Editing a minibinder against a DUF1828 domain-containing protein

The surface this binder covers lies on a DUF1828 domain-containing protein, where helices meet β-strands and their connecting loops, and nonpolar side chains mix with acidic ones. The binder has 86 residues and presents two helices joined by a loop. Every structure and binding effect described here is computed, and none is measured.

Target sequence: MGLKEQICRAFCENVRITAFSGGVAICTPYKNFISGDLIGIYALGPKSGLYRLVDNALTIAFLEAEGATMDAASRREALSQILVQHGAAYDEEMGEIFIDGITEADLPKAVLEFSALLLRLNDLILLTVERVKNAFEDDVRAAIRDEMDKRHVRYVEGQPVSPDLTDVTPDMVFYPEDRDPVALFIATNDSKLWQAMLLRVIADSERHLPLSVVAVLETETSVSQKVRLQADNRLDAAPRYKSGPIDTIQRIARVVVGNEAATVH

Starting binder: MTAAERSFLALGRKQARRMAKVVKKRGADAGSGLGPDLDTALSVFEHFARFAARKAMERHGADLSPEDEERLIEELLEELREAIAA

Folding the sequences together gives this model.
């Protein structure tokens, strides 16, 4: 048996097909490197002689579970570029990657090409710098939203504290009842910490605004030591999220509402 | 409820809503009331939910007992069943 025939046999021996009422499920020999599972493809139809290939809403879901959310514009751009190259699309409502309009004659080739596409989409995890950064920011935003919603604290995101202070825009501003507003910076670098400290100075010295300023750092080493120590001395709080996520959120809440426990029931 | 559990449930509920739409659309398109086989959809969702739970715990440096993991996954499965039935 020649090498060509051996290679073909290896592909064929590891493909499994299961029929269901709407088409066929195809278990490919390719592993999803995120989940470790074999990649599964569904060929839906035929409908008017044409098939649709779908990933059954799993590819993007597993990426999101790893922390590679589609909230990042660069990740959405990369997704779109890869899909266009493969003649595929993403149904955001259904969460599905799909290729439409496939004839029965073309289906075997389309399955191979779709498998390659799904493997390539694992490369979206290679935006690791953005993934790590986005995971920290996403976790902080989600936890803060949940905590402030439970405490019935009004807040805005991405808005300046004053219309003429757009250069030092906090990530969030909290407006507790009968207390000063609190500006939050999610400090992914030295520049964000300097912006927080600058806002603190402007509020105190130039505008006399009653404002508290808090920054959240990912770790002790996520920013330079000199800037970190300045932030610890100048800001109302500068907790480190990875050292204690729950404690970090509670420290921020304490600045916002004081020691008053909000009833969440 | 911990931050890890909130993160997991948010992803799980998002995926449950997506899968319910897929099941209902394929059933409506086929005229049979069957999209992807319901048992298959539930099995696939359970597998995803277990993976998402482990990843959420890993990201948050948290632990989830096997009992609590199964309870939360069963909650999500019930939500999926309800969303499909609605």
């Amino acid at each position: 048996m020649g090498l060509k025939e051996q290679i073909c046999r290896a592909f064929c021996e590891n493909v499994r097909i299961t029929a269901f009422s709407g088409g066929v499920a195809i278990c490919t020999p390719y592993k999803n490197f995120i989940s470790g599972d074999l990649i599964g493809i569904y060929a839906l139809g035929p409908k008017s002689g044409l098939y649709r290939l779908v990933d059954n809403a799993l590819t993007i879901a597993f990426l999101e579970a790893e922390g590679a959310t589609m909230d990042a514009a660069s990740r959405r751009e990369a997704l779109s570029q890869i899909l266009v190259q493969h003649g595929a699309a993403y149904d955001e409502e259904m969460g599905e990657i799909f290729i439409d309009g496939i004839t029965e004659a073309d289906l075997p080739k389309a399955v191979l090409e779709f498998s390659a596409l799904l493997l390539r989409l694992n490369d979206l995890i290679l935006l690791t710098v953005e993934r790590v950064k986005n995971a920290f920011e996403d976790d902080v935003r989600a936890a803060i939203r949940d905590e402030m919603d439970k405490r019935h604290v009004r807040y805005v995101e991405g808005q300046p504290v004053s219309p003429d202070l757009t250069d030092v825009t906090p990530d969030m501003v909290f407006y507790p009842e009968d207390r000063d507003p609190v500006a939050l910076f999610i400090a992914t670098n030295d520049s964000k910490l300097w912006q927080a400290m600058l806002l603190r100075v402007i509020a105190d010295s130039e505008r006399h605004l009653p404002l508290s300023v808090v920054a959240v750092l990912e770790t002790e080493t996520s920013v330079s030591q000199k800037v970190r120590l300045q932030a610890d001395n100048r800001l109302d709080a500068a907790p480190r999220y990875k050292s204690g996520p729950i404690d970090t959120i509670q420290r921020i809440a304490r600045v916002v509402v004081g020691n008053e426990a909000a009833t969440v029931h | 409820m911990t931050a890890a559990e909130r993160s997991f449930l948010a992803l799980g509920r998002k995926q449950a809503r997506r899968m319910a739409k897929v099941v209902k659309k394929r059933g409506a398109d086929a005229g049979s009331g069957l999209g992807p086989d319901l048992d298959t959809a539930l099995s696939v969702f359970e597998h995803f939910a277990r993976f998402a739970a482990r990843k959420a715990m890993e990201r948050h440096g948290a632990d989830l007992s096997p009992e609590d993991e199964e309870r939360l996954i069963e909650e999500l499965l019930e939500e999926l069943r309800e969303a499909i039935a609605a």

Each candidate is built from, and compared with, the best design so far, called the template. Edited residues always belong to the binder.

1. L11→A shortens a first-helix leucine that rests against target E64. Carrying this edit, the binder is predicted to bind far worse than the template. Alanine keeps no stable contact with the target, so the leucine's reach probably matters. Even a glutamate offers nonpolar carbons to pack against.

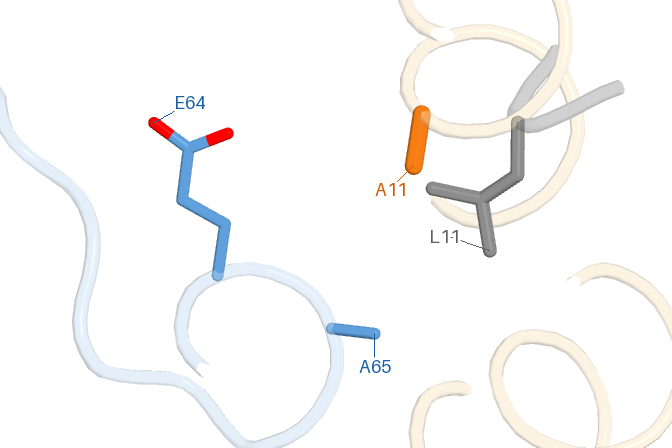
L11→A beside target E64 and A65, with the old side chain gray, the new one orange and target residues blue. Dashes in these pictures mark polar contacts in a single prediction; the text follows the consensus of the predictions, so the two can differ.

2. Q15→I replaces a first-helix glutamine that hydrogen-bonds to the backbone of target A57 and leans on A61. Applied to the template, the edit is predicted to disfavor binding. Isoleucine still meets A61, but its side chain cannot hydrogen-bond. The binder shifts, and R26 and F51 lose contacts with target N56 and S35, respectively, suggesting that glutamine helps position the interface.

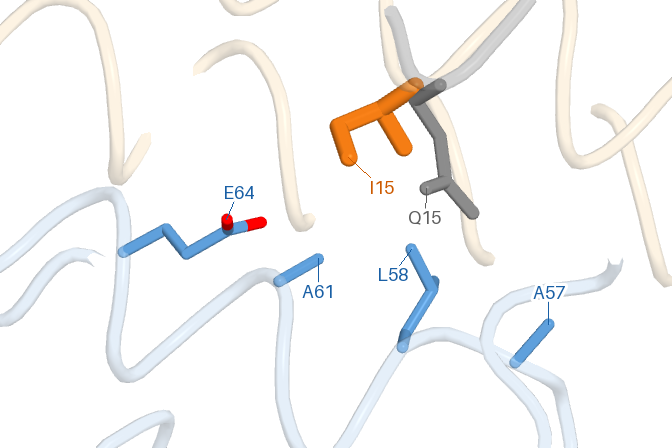
Q15→I with target A57, L58, A61 and E64.

3. F48→K exchanges a second-helix ring that lies against target A61 and F62. When you put this edit into the binder, predicted affinity falls sharply. No reliable bound arrangement emerges, so the new contacts are unknown. Lysine probably fails to replace the ring's packing while bringing a charge to a nonpolar patch.

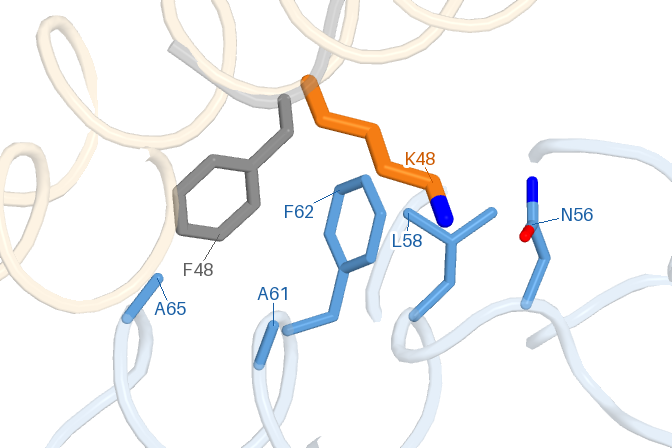
F48→K laid onto the template's pose, with target N56, L58, A61, F62 and A65.

4. S7→E/K21→R/F48→Y alters both helices. S7 has no lasting target contact, K21 lies along target E93 and M94 with a salt bridge to E93, and F48 covers A61 and F62. Swapped into the template, these edits boost predicted binding, and this candidate becomes the template. Y48 retains the ring's packing, extends it to target A65 and hydrogen-bonds to the A61 backbone. R21 trades the salt bridge for a bond to the E93 backbone, while E7 stays unengaged. Binder K55 and R59 also gain contacts. The new backbone bonds plausibly help, but no single edit can be credited.

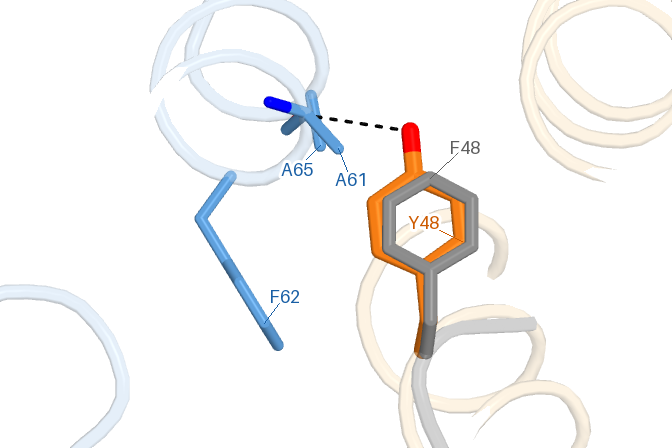
F48→Y with target A61, F62 and A65.

5. R18→K/D37→E/R59→F touches both helices and the loop. R18 forms a salt bridge with target E64, hydrogen-bonds to Y90 and lies over M94 and G95. Binder D37 grazes target F20, and R59 bonds to the backbone of A65 and E66. The result is likely a much poorer binder than the template. K18 keeps only G95, F59 rests on target R131, and E37 bonds to target S21. Binder L11 also leaves E64. Losing both arginines' polar contacts probably outweighs the gains, since lysine lacks their broad hydrogen-bonding head and phenylalanine has no polar group.

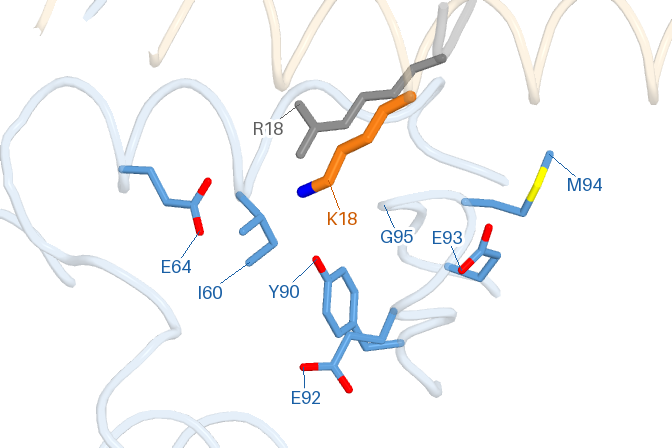
R18→K with target I60, E64, Y90 and E92 through G95.

6. R18→N/V22→A/F51→L shrinks three side chains. R18 links target E64 and Y90, V22 sits against M94 and E96, and F51, on the second helix, spans I34, S35, F62, A65 and E66. The computed effect on binding is strongly unfavorable, and the model finds no dependable placement for the binder. Stripping contacts from both helices is a likely cause, though the edits cannot be separated.

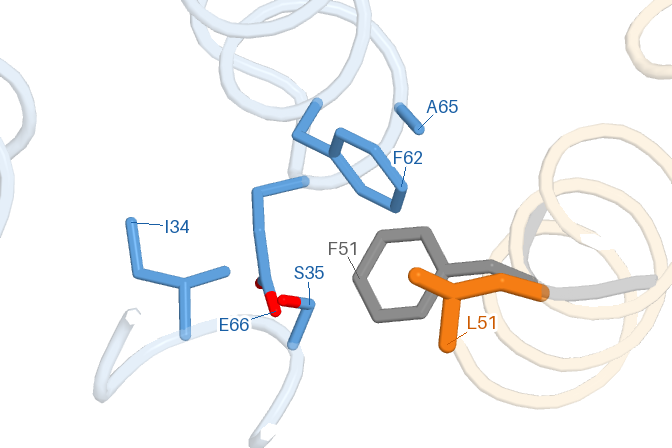
F51→L laid onto the template's pose, with target I34, S35, F62, A65 and E66.

7. S32→V changes a loop serine with no persistent target contact. With this edit, the binder is predicted to bind about as well as the template, which is kept. Valine only brushes target S21, apparently too lightly to matter in this pose.

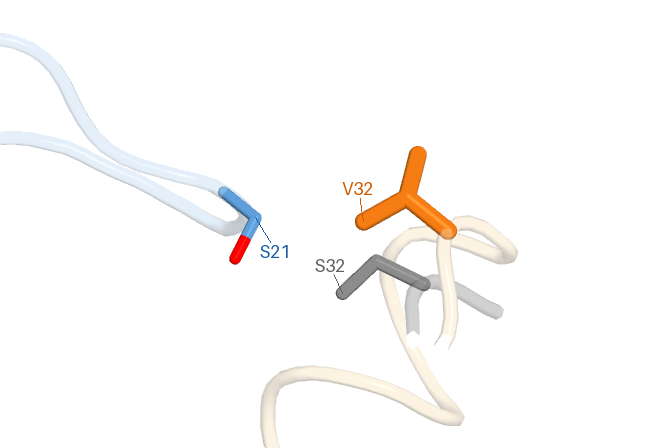
S32→V near target S21.

8. A3→D/R26→H/F51→K puts charge at positions 3 and 51 and shortens a first-helix arginine. A3 is free of the target. R26 touches target L44, hydrogen-bonds to N56 and forms a salt bridge with E96, while F51 covers the patch around F62. Together the edits are predicted to disfavor binding. D3 remains free, and H26 keeps L44 and hydrogen-bonds to E96 but loses N56. K51 gains a salt bridge to target D37 and a bond to the S35 backbone, yet gives up I34, A65 and E66. The new polar contacts seem not to repay the losses at these two positions.

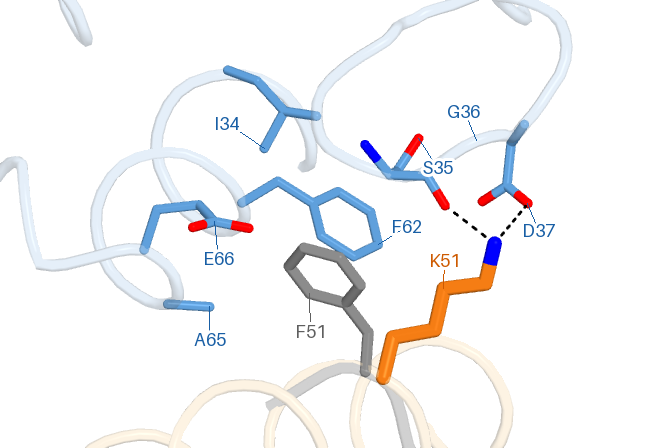
F51→K with target I34 through D37, F62, A65 and E66.

9. E7→D trims a first-helix glutamate that has no regular partner on the target. When you make this edit, predicted affinity roughly holds, and the template stays. Aspartate finds no partner either, which may explain the indifference. Binder R59 loses its bond to the target E66 backbone at no evident cost.

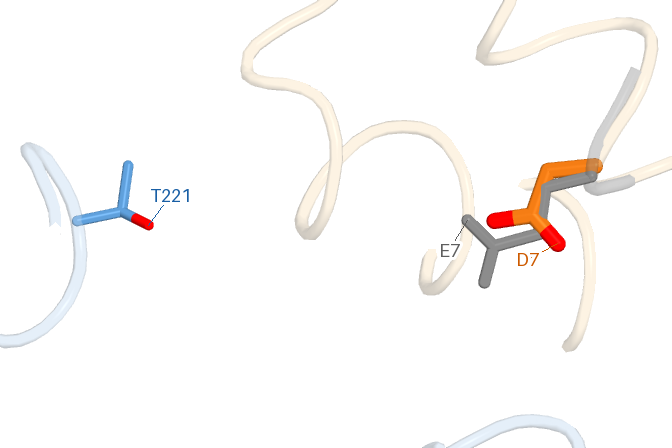
E7→D with target T221.

10. D29→L/A30→Q/F51→Y changes two loop residues and a ring. D29 forms a salt bridge with target K47, A30 nestles against S21, and F51 covers the F62 patch. Swapped in, the edits impair predicted binding. Y51 preserves the ring's contacts and adds a hydrogen bond to target E66, whereas L29 and Q30 both disengage. The loop is therefore the likelier source of the loss, although tyrosine is not tested alone.

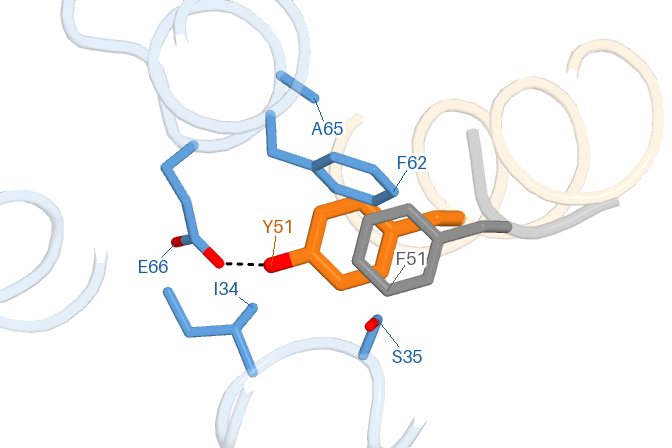
F51→Y with target I34, S35, F62, A65 and E66.

11. A52→L enlarges a second-helix alanine that just reaches target A65. This candidate is likely on par with the template, which is retained. L52 settles onto A65 while binder L11 loses its contact there, so one leucine may simply take over from the other.

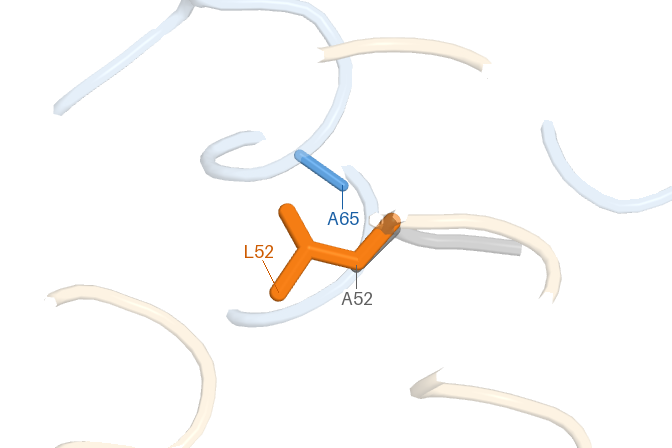
A52→L beside target A65.

12. V22→I/S32→V/H60→Y edits both helices and the loop. V22 lies against target M94 and E96, S32 is unengaged, and H60 touches target T221. The computed effect is favorable, and this candidate becomes the template. The binder shifts, with V32 meeting target G22 and the backbone of binder L34 bonding to N56. I22 keeps only M94, Y60 has no firm contact, and R18 loses target Y90. Closer loop engagement may help, but S32→V alone was neutral, and these mixed changes do not clearly explain the gain.

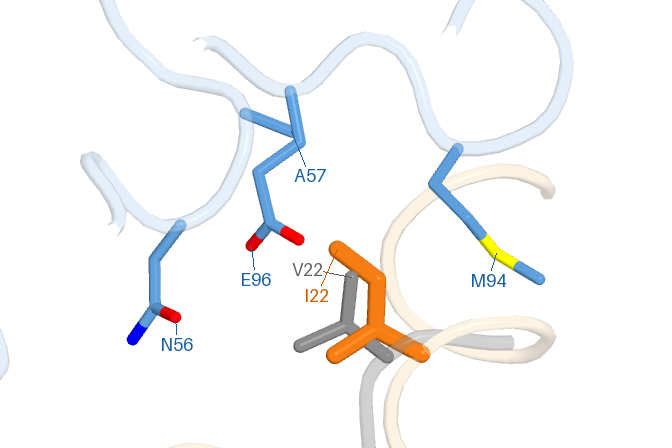
V22→I with target N56, A57, M94 and E96.

13. G31→Y gives a side chain to a loop glycine that skims target S21. Carrying it, the binder is predicted to bind better than the template and takes its place. Y31 lies against target N56 and L58 and hydrogen-bonds to the N56 backbone. As the pose moves, R18 regains target Y90, I22 reaches N56 and the R26 backbone bonds to S21, while binder K25 and L34 lose contacts. Tyrosine probably anchors the loop by supplying both packing and a polar bond.

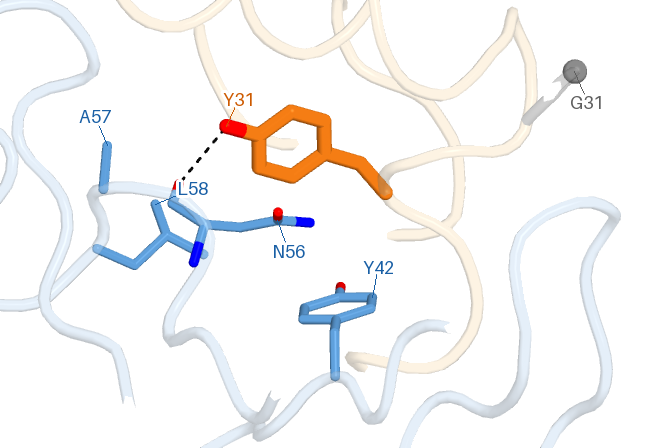
G31→Y with target Y42, N56, A57 and L58, the old binder laid onto the new pose.

14. L11→Y/R21→K/Y31→I alters the first helix and the loop. L11 rests on target E64 and A65, R21 bonds to the E93 backbone, and Y31 holds N56 and L58. This combination is predicted to disfavor binding strongly. Y11 keeps the packing and adds a bond to the target A61 backbone, and K21 restores the E93 salt bridge. I31 bonds to target Y42 through its backbone but abandons N56 and L58. The binder shifts, and Q15 trades the A57 backbone for E64. Losing Y31 is a plausible contributor given its earlier benefit, but all three edits may share the cost.

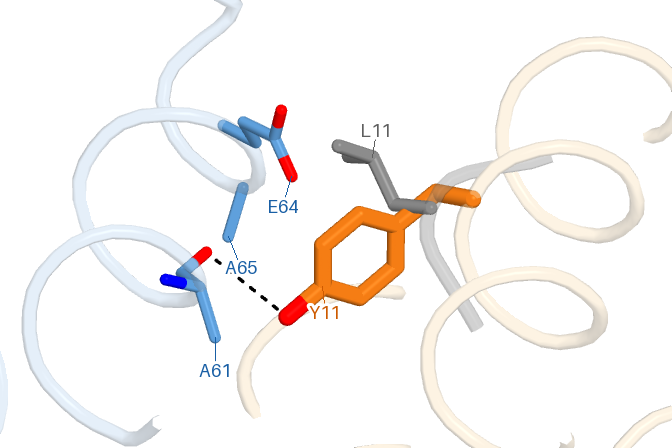
L11→Y with target A61, E64 and A65.

The best design overall is candidate 13, carrying S7→E/K21→R/V22→I/G31→Y/S32→V/F48→Y/H60→Y. It is predicted to bind far better than the starting binder, with a confidently modelled interface.

Final binder: MTAAEREFLALGRKQARRMARIVKKRGADAYVGLGPDLDTALSVFEHYARFAARKAMERYGADLSPEDEERLIEELLEELREAIAA

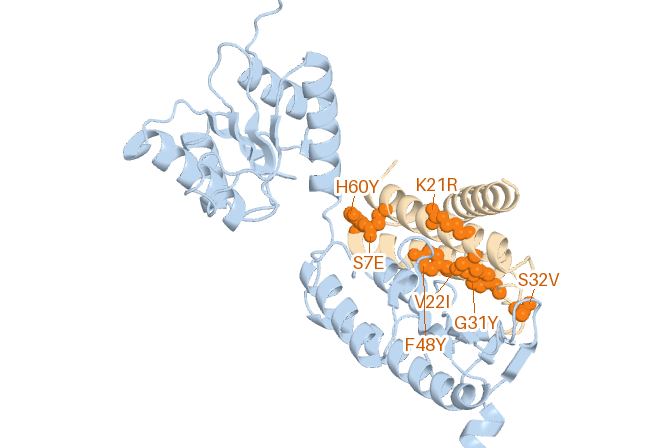
The final complex, with the target pale blue, the binder pale orange and side chains that differ from the start as orange spheres.

Against this target, the predictions favor an aromatic ring at binder position 48 over target A61 and F62, leucine at 11 against E64, glutamine at 15 for the A57 backbone, and tyrosine at 31 against N56 and L58. With support only from combined edits, they also favor phenylalanine at 51, arginines at 18 and 26 facing target E64 and E96, and arginines at 21 and 59 reaching the target backbone. Positions 7 and 52 tolerate the changes tried. The predictions argue against shrinking L11, removing the polar group at 15, putting lysine in place of the second helix's rings at 48 and 51, and breaking the loop's contacts with the target.